# Reading a nanobody interface on a GNAT family protein

A lone histidine stands on the helix that forms most of this binding site, with small and hydrophobic side chains before it and charged ones just beyond. A neighboring strand offers a stretch of backbone. The target is a GNAT family protein from Actinomycetes, possibly a single domain of it, and the binder is a 121-residue nanobody.

Target sequence: MTSARGGGLATRAVRTVADHAFREGLFRLELGHRVNNPASCGVATRAGFLPEGIERQKLAYGADRFDVELHARLATDPVPDGDLLLPIR

Starting nanobody: QVQLVETGGGLVQPGGSLRLSCAASGFTFSDSLMGWARQVPGKGLEWVSYILSEDELDYQDSVKGRFTISRDNAKSTVYLQMNSLKPEDTAVYYCATIQDFEMSGGIRISWGQGTQVTVSS

Predicted starting complex, target first:
């Protein structure tokens, strides 16, 4: 029931990369997205990446610069369930 | 210097087939997640499929059973076989890779130029 709410393909792709990186011994992973991109924020959150703040004017597209919301996930964080609803467990 | 070059797009009738190819260079292909996303008019950009290995791949629900992703690590190429095409599959299809930054811990998505797929009578 719950995998469809935010368990879309993008979330699964990010989780797959994160799981692989942790298996290779990385401790901390970072994922950033533009502040005006709530879909990307949802993907990061459902993949278990917690918000850590705003990186001011980090991205450039032509003459425009955009703030980035930074998310991070640690090897010691709870593993997201296939449910993705909450880290209740 | 990641480079992703898509080929194989075109015009096809409903029910037809196309095979997209993406030649990759400038990174360690065999360790990277590869995928396809599409820009569908009115829906924005959406992922279609990804593959890390033959045992770690998945598809958007709307294309399961019709599209097949595969990769050839020796040729640094990822493929998308698209069968039973529908008008709603009309989009610009982009090859993509999701990489972790070596020891930086950052996740980066790199994109190709895109190839147009048009499904129309």
């Amino acid at each position: 029931m719950t995998s469809a709410r935010g368990g879309g393909l993008a979330t699964r792709a990010v989780r797959t990369v994160a799981d692989h990186a942790f298996r290779e011994g990385l401790f901390r992973l970072e994922l950033g997205h533009r502040v005006n991109n709530p879909a990307s924020c949802g993907v990061a959150t459902r993949a278990g990446f917690l918000p850590e703040g705003i990186e001011r004017q980090k991205l450039a597209y032509g003459a425009d610069r955009f703030d980035v919301e930074l998310h991070a996930r640690l090897a010691t964080d709870p593993v997201p369930d296939g449910d993705l609803l909450l880290p209740i467990r | 210097q990641v480079q992703l070059v898509e080929t194989g797009g075109g015009l096809v009738q409903p029910g037809g087939s196309l095979r997209l190819s993406c030649a990759a260079s400038g990174f360690t292909f065999s360790d990277s997640l590869m995928g396809w996303a599409r820009q569908v008019p009115g829906k924005g950009l959406e992922w279609v499929s990804y593959i890390l290995s033959e045992d770690e791949l998945d598809y958007q629900d709307s294309v399961k059973g019709r599209f097949t992703i595969s990769r050839d690590n020796a040729k640094s190429t990822v493929y998308l076989q698209m069968n039973s095409l529908k008008p709603e599959d009309t989009a610009v299809y982009y090859c993509a890779t999701i990489q972790d930054f070596e020891m930086s811990g950052g996740i980066r998505i790199s994109w190709g130029q895109g190839t147009q797929v048009t499904v129309s009578s």

All structures and outcomes here are computed, and none has been checked at the bench. Numbering runs sequentially along each chain, without an antibody numbering scheme.

At the outset, the nanobody's CDR1, CDR2 and framework Trp47 lie against the target helix, which includes that histidine, His20. CDR3 touches both helix and strand. Each round makes substitutions in the current lead, initially the starting nanobody.

## Round 1: L52F and E56P

In the binder's CDR2, Leu52 rests on target Thr16 and His20, while Glu56 forms a salt bridge with target Arg23. With L52F and E56P together, predicted binding suffers. The variant has no reliable placement on the target. A bulkier ring could crowd the helix, and proline cannot keep the salt bridge, but this round cannot separate those effects.

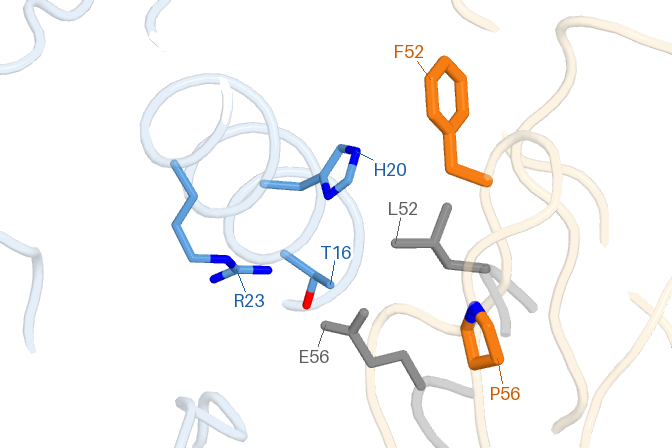
L52F and E56P near target Thr16, His20 and Arg23, with old side chains in gray, new ones in orange and target residues in blue. Throughout, dashed lines are the polar contacts of just the one model drawn; the text counts only contacts that most of the models share.

## Round 2: L33M and I107T

The binder's CDR1 Leu33 covers target Ala13, Thr16 and Val17. Its CDR3 Ile107 lies against target Leu31 and Phe49 and makes a backbone hydrogen bond with Glu30. Swapping in L33M and I107T is expected to leave a weaker binder. No convincing complex emerges. Methionine is more flexible than leucine, and threonine brings a hydroxyl into hydrophobic surroundings, so either might loosen the fit.

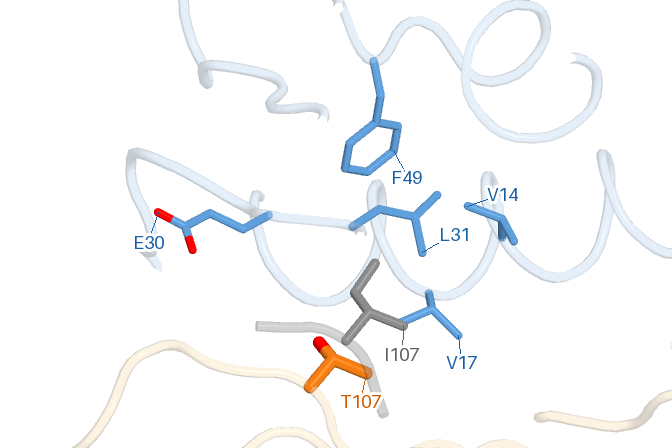
I107T overlaid on the earlier pose, with target Val14, Val17, Glu30, Leu31 and Phe49.

## Round 3: Y50L

The binder's CDR2 Tyr50 spans target Leu9, Arg12, Ala13 and Thr16. In the model, Y50L disfavors binding. The nanobody's position becomes uncertain. Since this substitution comes alone, it suggests that hydrophobicity is not enough here: leucine lacks tyrosine's reach, flat ring and hydroxyl.

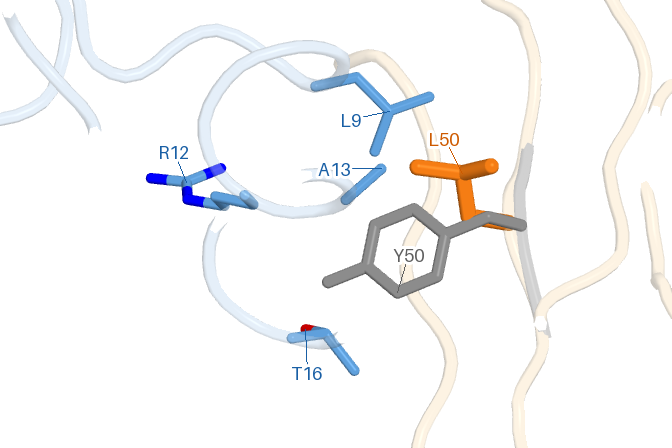
Y50L overlaid on the earlier pose, with target Leu9, Arg12, Ala13 and Thr16.

## Round 4: G105N

Gly105, in the binder's CDR3, hydrogen-bonds backbone to backbone with target Glu30. The predicted affinity conferred by G105N roughly equals that of the current lead. Asn105 keeps the same bond, which plausibly explains the tolerance, since a main-chain bond needs no particular side chain. The starting nanobody remains the lead.

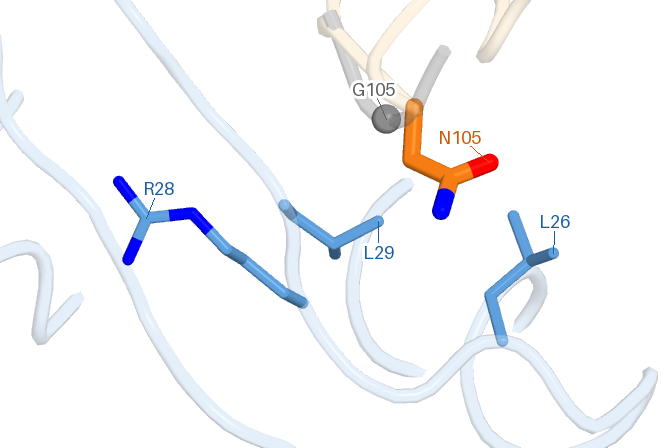
G105N beside target Leu26, Arg28 and Leu29.

## Round 5: Y50W and D58Y

Alongside Tyr50 and its patch of helix, the binder's CDR2 Asp58 touches target Leu9 and pairs with Arg12. With Y50W and D58Y in place, modelled binding is weaker than for the current lead. No dependable pose is found. The larger rings may compete for space, and the charge partner for Arg12 is gone, though neither substitution can be blamed alone.

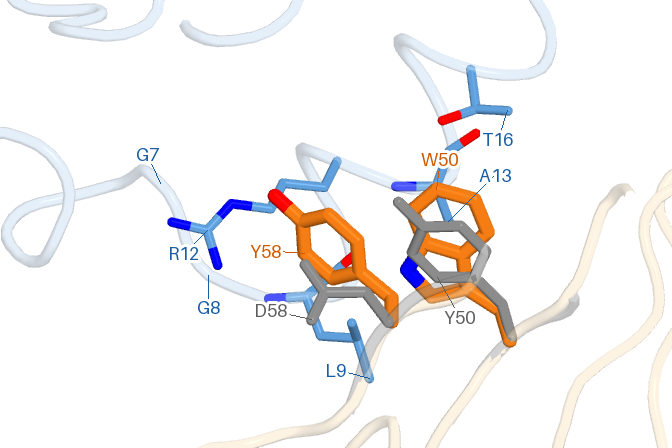
Y50W and D58Y overlaid on the earlier pose, with target Gly7, Gly8, Leu9, Arg12, Ala13 and Thr16.

## Round 6: L33R and Y50N

The binder's Leu33 and Tyr50 cover adjoining parts of the helix, sharing target Ala13 and Thr16. Predicted binding with L33R and Y50N worsens. The model cannot settle on a bound arrangement. Putting a charge and a small amide over this largely nonpolar surface probably sacrifices packing and leaves polar groups poorly satisfied.

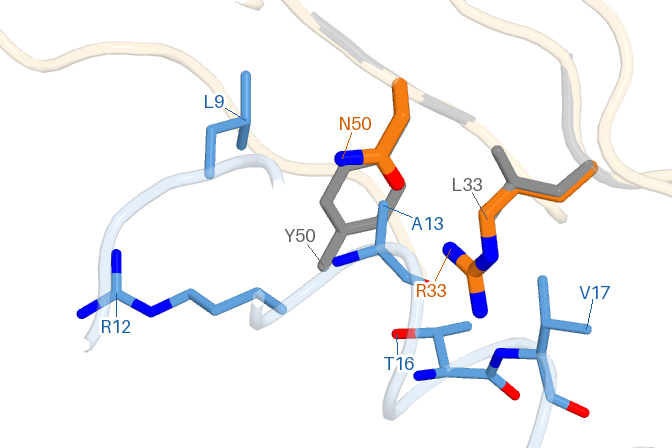
L33R and Y50N overlaid on the earlier pose, with target Leu9, Arg12, Ala13, Thr16 and Val17.

## Round 7: Y59R

Tyr59, in the binder's CDR2, only grazes target Leu9. With Y59R, computed binding suffers. The variant lacks a trustworthy pose, and so slight an original contact does not explain why. Tyr59 may support the nanobody's own structure, but that is conjecture.

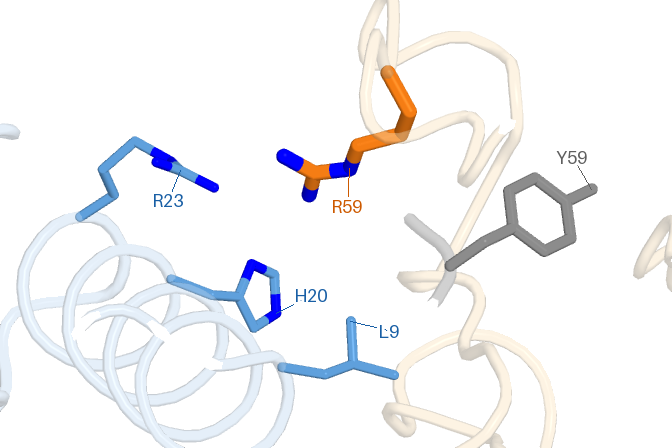
Y59R overlaid on the earlier pose, with target Leu9, His20 and Arg23.

## Round 8: G106S

The binder's CDR3 Gly106 makes only glancing contact with target Glu30. Swapping in G106S is predicted to give a much stronger binder, and this variant becomes the current lead. The pose shifts, yet Ser106 still just brushes Glu30, so its contacts do not account for the gain. Serine has less backbone freedom than glycine and might steady the segment that bonds to the strand.

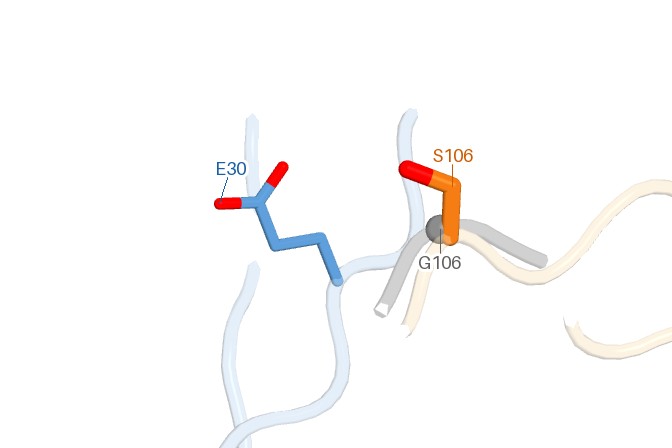
G106S beside target Glu30.

## Round 9: D55E and E102K

Neither Asp55 in the binder's CDR2 nor Glu102 in its CDR3 touches the target consistently. Together, D55E and E102K favor binding in the model, and both are carried forward.

Glu55 still has no steady partner, whereas Lys102 lies against target Glu24 and Leu26 and forms a salt bridge with Glu24. Reversing the charge near an acidic residue is an attractive explanation, but it is not tested alone, and the pose shifts again. Binder Gln60 now reaches target Gly6, and Phe101 reaches Val17 and His20, while binder Leu33, Ile98 and Ile107 give up some packing.

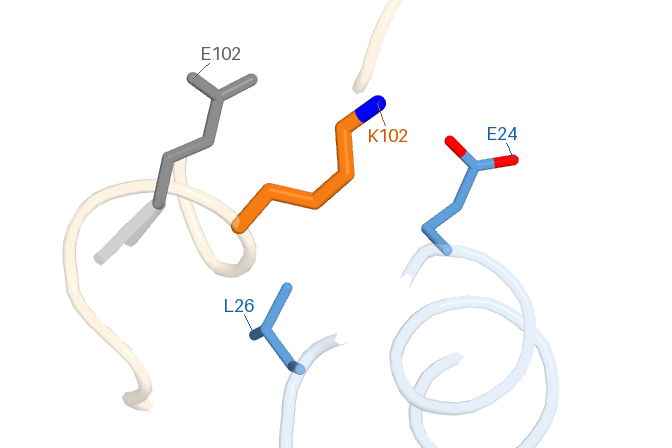
E102K beside target Glu24 and Leu26.

## Round 10: D100L and I107L

In the binder's CDR3, Asp100 has no steady target contact. Ile107 now rests on target Val17, Leu31 and Phe49 and bonds to the Glu30 backbone. The predicted affinity conferred by D100L and I107L exceeds that of the current lead, so the pair is kept.

Leu100 settles on target Ala21 and Leu26. Leu107 retains Val17 and the backbone bond but leaves Leu31 and Phe49. Elsewhere, binder Leu33 regains Thr16, Ile98 picks up Ala13 and Val14, and Phe101 comes away from the helix. Covering a hydrophobic patch with leucine in place of a charge probably helps, though the credit belongs to the pair.

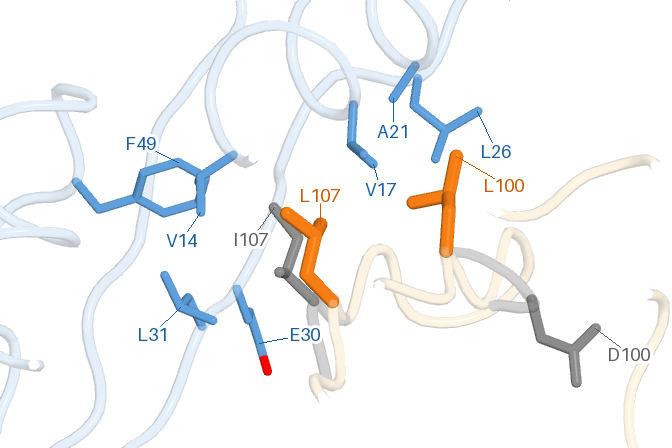
D100L and I107L with target Val14, Val17, Ala21, Leu26, Glu30, Leu31 and Phe49.

## Round 11: L52F and L100P

The binder's Leu52 sits on target Thr16 and His20, and Leu100 on Ala21 and Leu26. With L52F and L100P in place, expected binding is far weaker than for the current lead.

Both new residues keep those partners, but their surroundings change. Binder Tyr50 loses a hydrogen bond to target Thr16, Glu56 trades Thr16 and Arg23 for His20, and Leu107 reaches Phe49. The ring may displace CDR2, or proline may distort CDR3. Touching the same residues need not mean fitting them equally well.

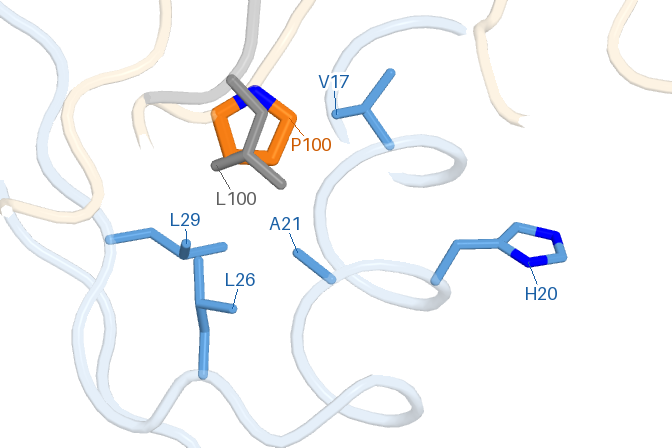
L100P with target Val17, His20, Ala21, Leu26 and Leu29.

## Round 12: L100F and L107M

The binder's Leu100 covers target Ala21 and Leu26, while Leu107 touches Val17 and bonds to Glu30. Modelled binding with L100F and L107M worsens. Yet Phe100 adds target Val17, His20 and Glu24, and Met107 adds Leu29 and Phe49, with the old contacts intact. The wider footprint does not explain the loss, although crowding or methionine's flexibility could contribute.

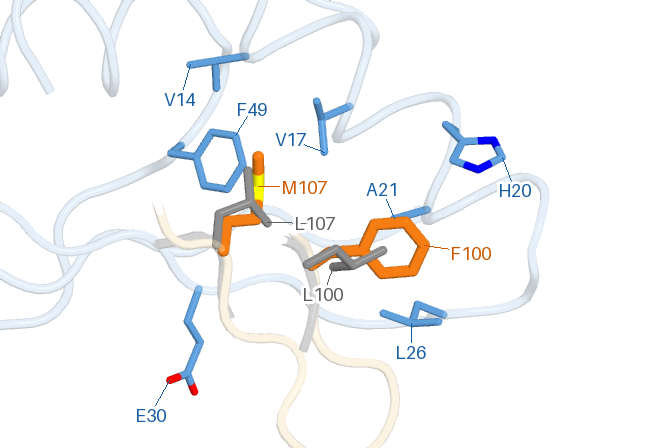
L100F and L107M with target Val14, Val17, His20, Ala21, Leu26, Glu30 and Phe49.

## Round 13: Y50D and D58E

The binder's Tyr50 lies across target Leu9, Arg12, Ala13 and Thr16, hydrogen-bonding to the last. Asp58 touches Leu9 and pairs with Arg12. With Y50D and D58E, predicted binding suffers severely.

Asp50 scarcely reaches Leu9 and Ala13, and Glu58 keeps the salt bridge but leaves Leu9. Binder Glu56 and Gln60 also lose their packing on Thr16 and Gly6, respectively. Removing the tyrosine is the likelier cause, given round 3, although D58E may contribute.

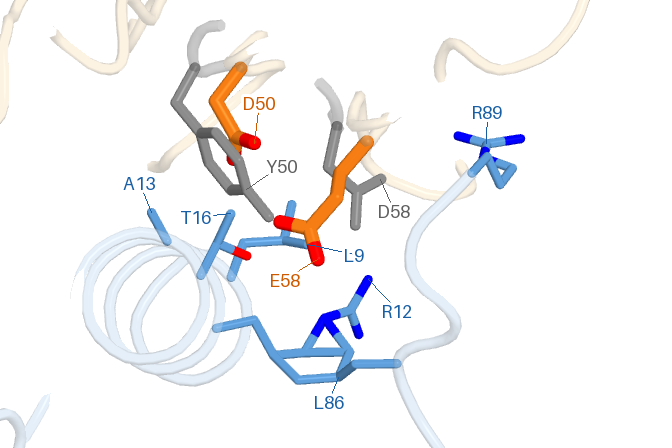
Y50D and D58E with target Leu9, Arg12, Ala13, Thr16, Leu86 and Arg89.

## Round 14: D31E

Asp31, in the binder's CDR1, has no lasting contact with the target. Swapping in D31E is expected to leave an about equally good binder, and the lead stays. Glu31 finds no partner either, as seems reasonable for a conservative change away from the interface. Binder Gln60 slips off target Gly6 without evident cost.

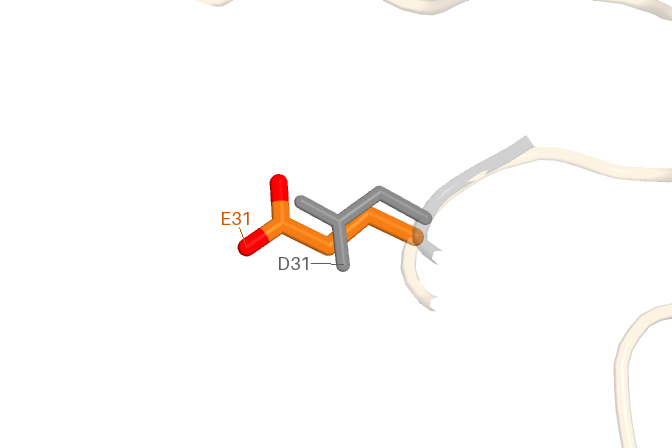
D31E, with no target residue close enough to be drawn.

## Round 15: E56P

The binder's Glu56 touches target Thr16 and forms a salt bridge with Arg23. On its own, E56P has an essentially neutral influence on predicted binding and is not adopted. Pro56 keeps Thr16 but loses the bridge, which therefore appears dispensable, perhaps because water competes for both charges. This casts suspicion on L52F in round 1, though the lead has changed since then.

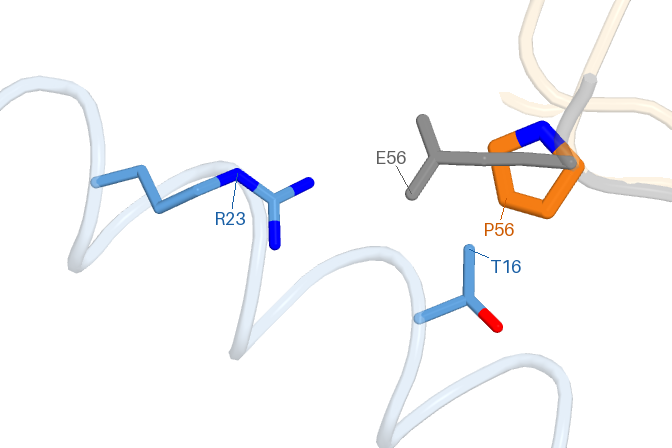
E56P beside target Thr16 and Arg23.

## Round 16: I109M

Ile109, in the binder's CDR3, makes no consistent target contact. The computed affinity conferred by I109M about matches that of the current lead, which is retained. Met109 just grazes target Val14, and binder Gln60 again leaves Gly6. Both contacts are probably too marginal to matter.

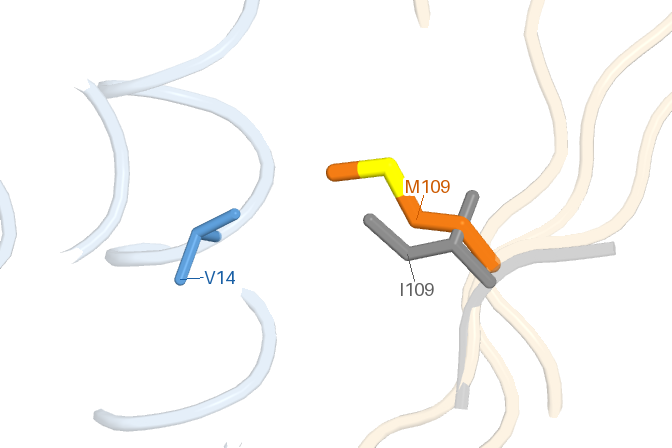
I109M beside target Val14.

## What this target asks of a binder

The best design is the round 10 lead, carrying D55E, D100L, E102K, G106S and I107L. It is predicted to bind far better than the starting nanobody, and its interface is modelled with confidence.

Final nanobody: QVQLVETGGGLVQPGGSLRLSCAASGFTFSDSLMGWARQVPGKGLEWVSYILSEEELDYQDSVKGRFTISRDNAKSTVYLQMNSLKPEDTAVYYCATIQLFKMSGSLRISWGQGTQVTVSS

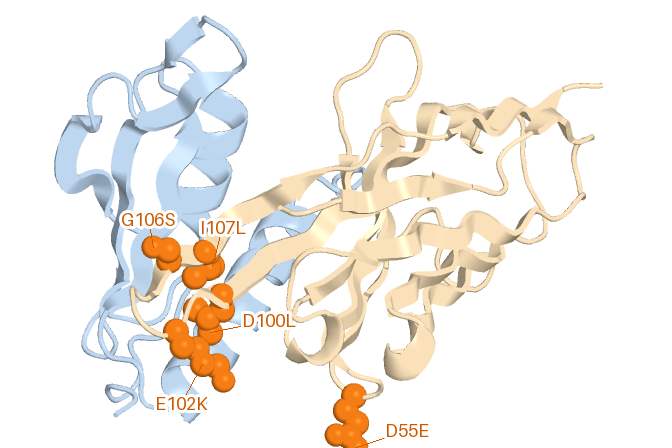
The whole final complex, with the target in pale blue, the binder in pale orange and side chains that differ from the start as orange spheres.

The predictions favor hydrophobic coverage of the target helix by the binder's Leu33, Trp47, Tyr50, Leu52 and Ile98. Tyrosine at 50 has the strongest support, combining a broad ring with a hydrogen bond to target Thr16. Every variant replacing it fares worse, though only leucine is tried alone. Beside it, Asp58 supplies a negative charge for target Arg12.

In CDR3, the predictions favor serine at 106, the largest gain from a single substitution, between the residues whose backbones bond to target Glu30. They also favor leucine at 100 over target Ala21 and Leu26, leucine at 107 against Val17, and a positive charge at 102 facing Glu24, although each arrives as part of a pair. Binder positions 31, 56, 105 and 109 tolerate the substitutions tried singly.

The models argue against arginine at binder position 59 and, on evidence from paired substitutions, against charges at 33 or 50, phenylalanine at 52, and proline or phenylalanine at 100. On this helix, side chains of well-matched size appear to count for more than extra contacts.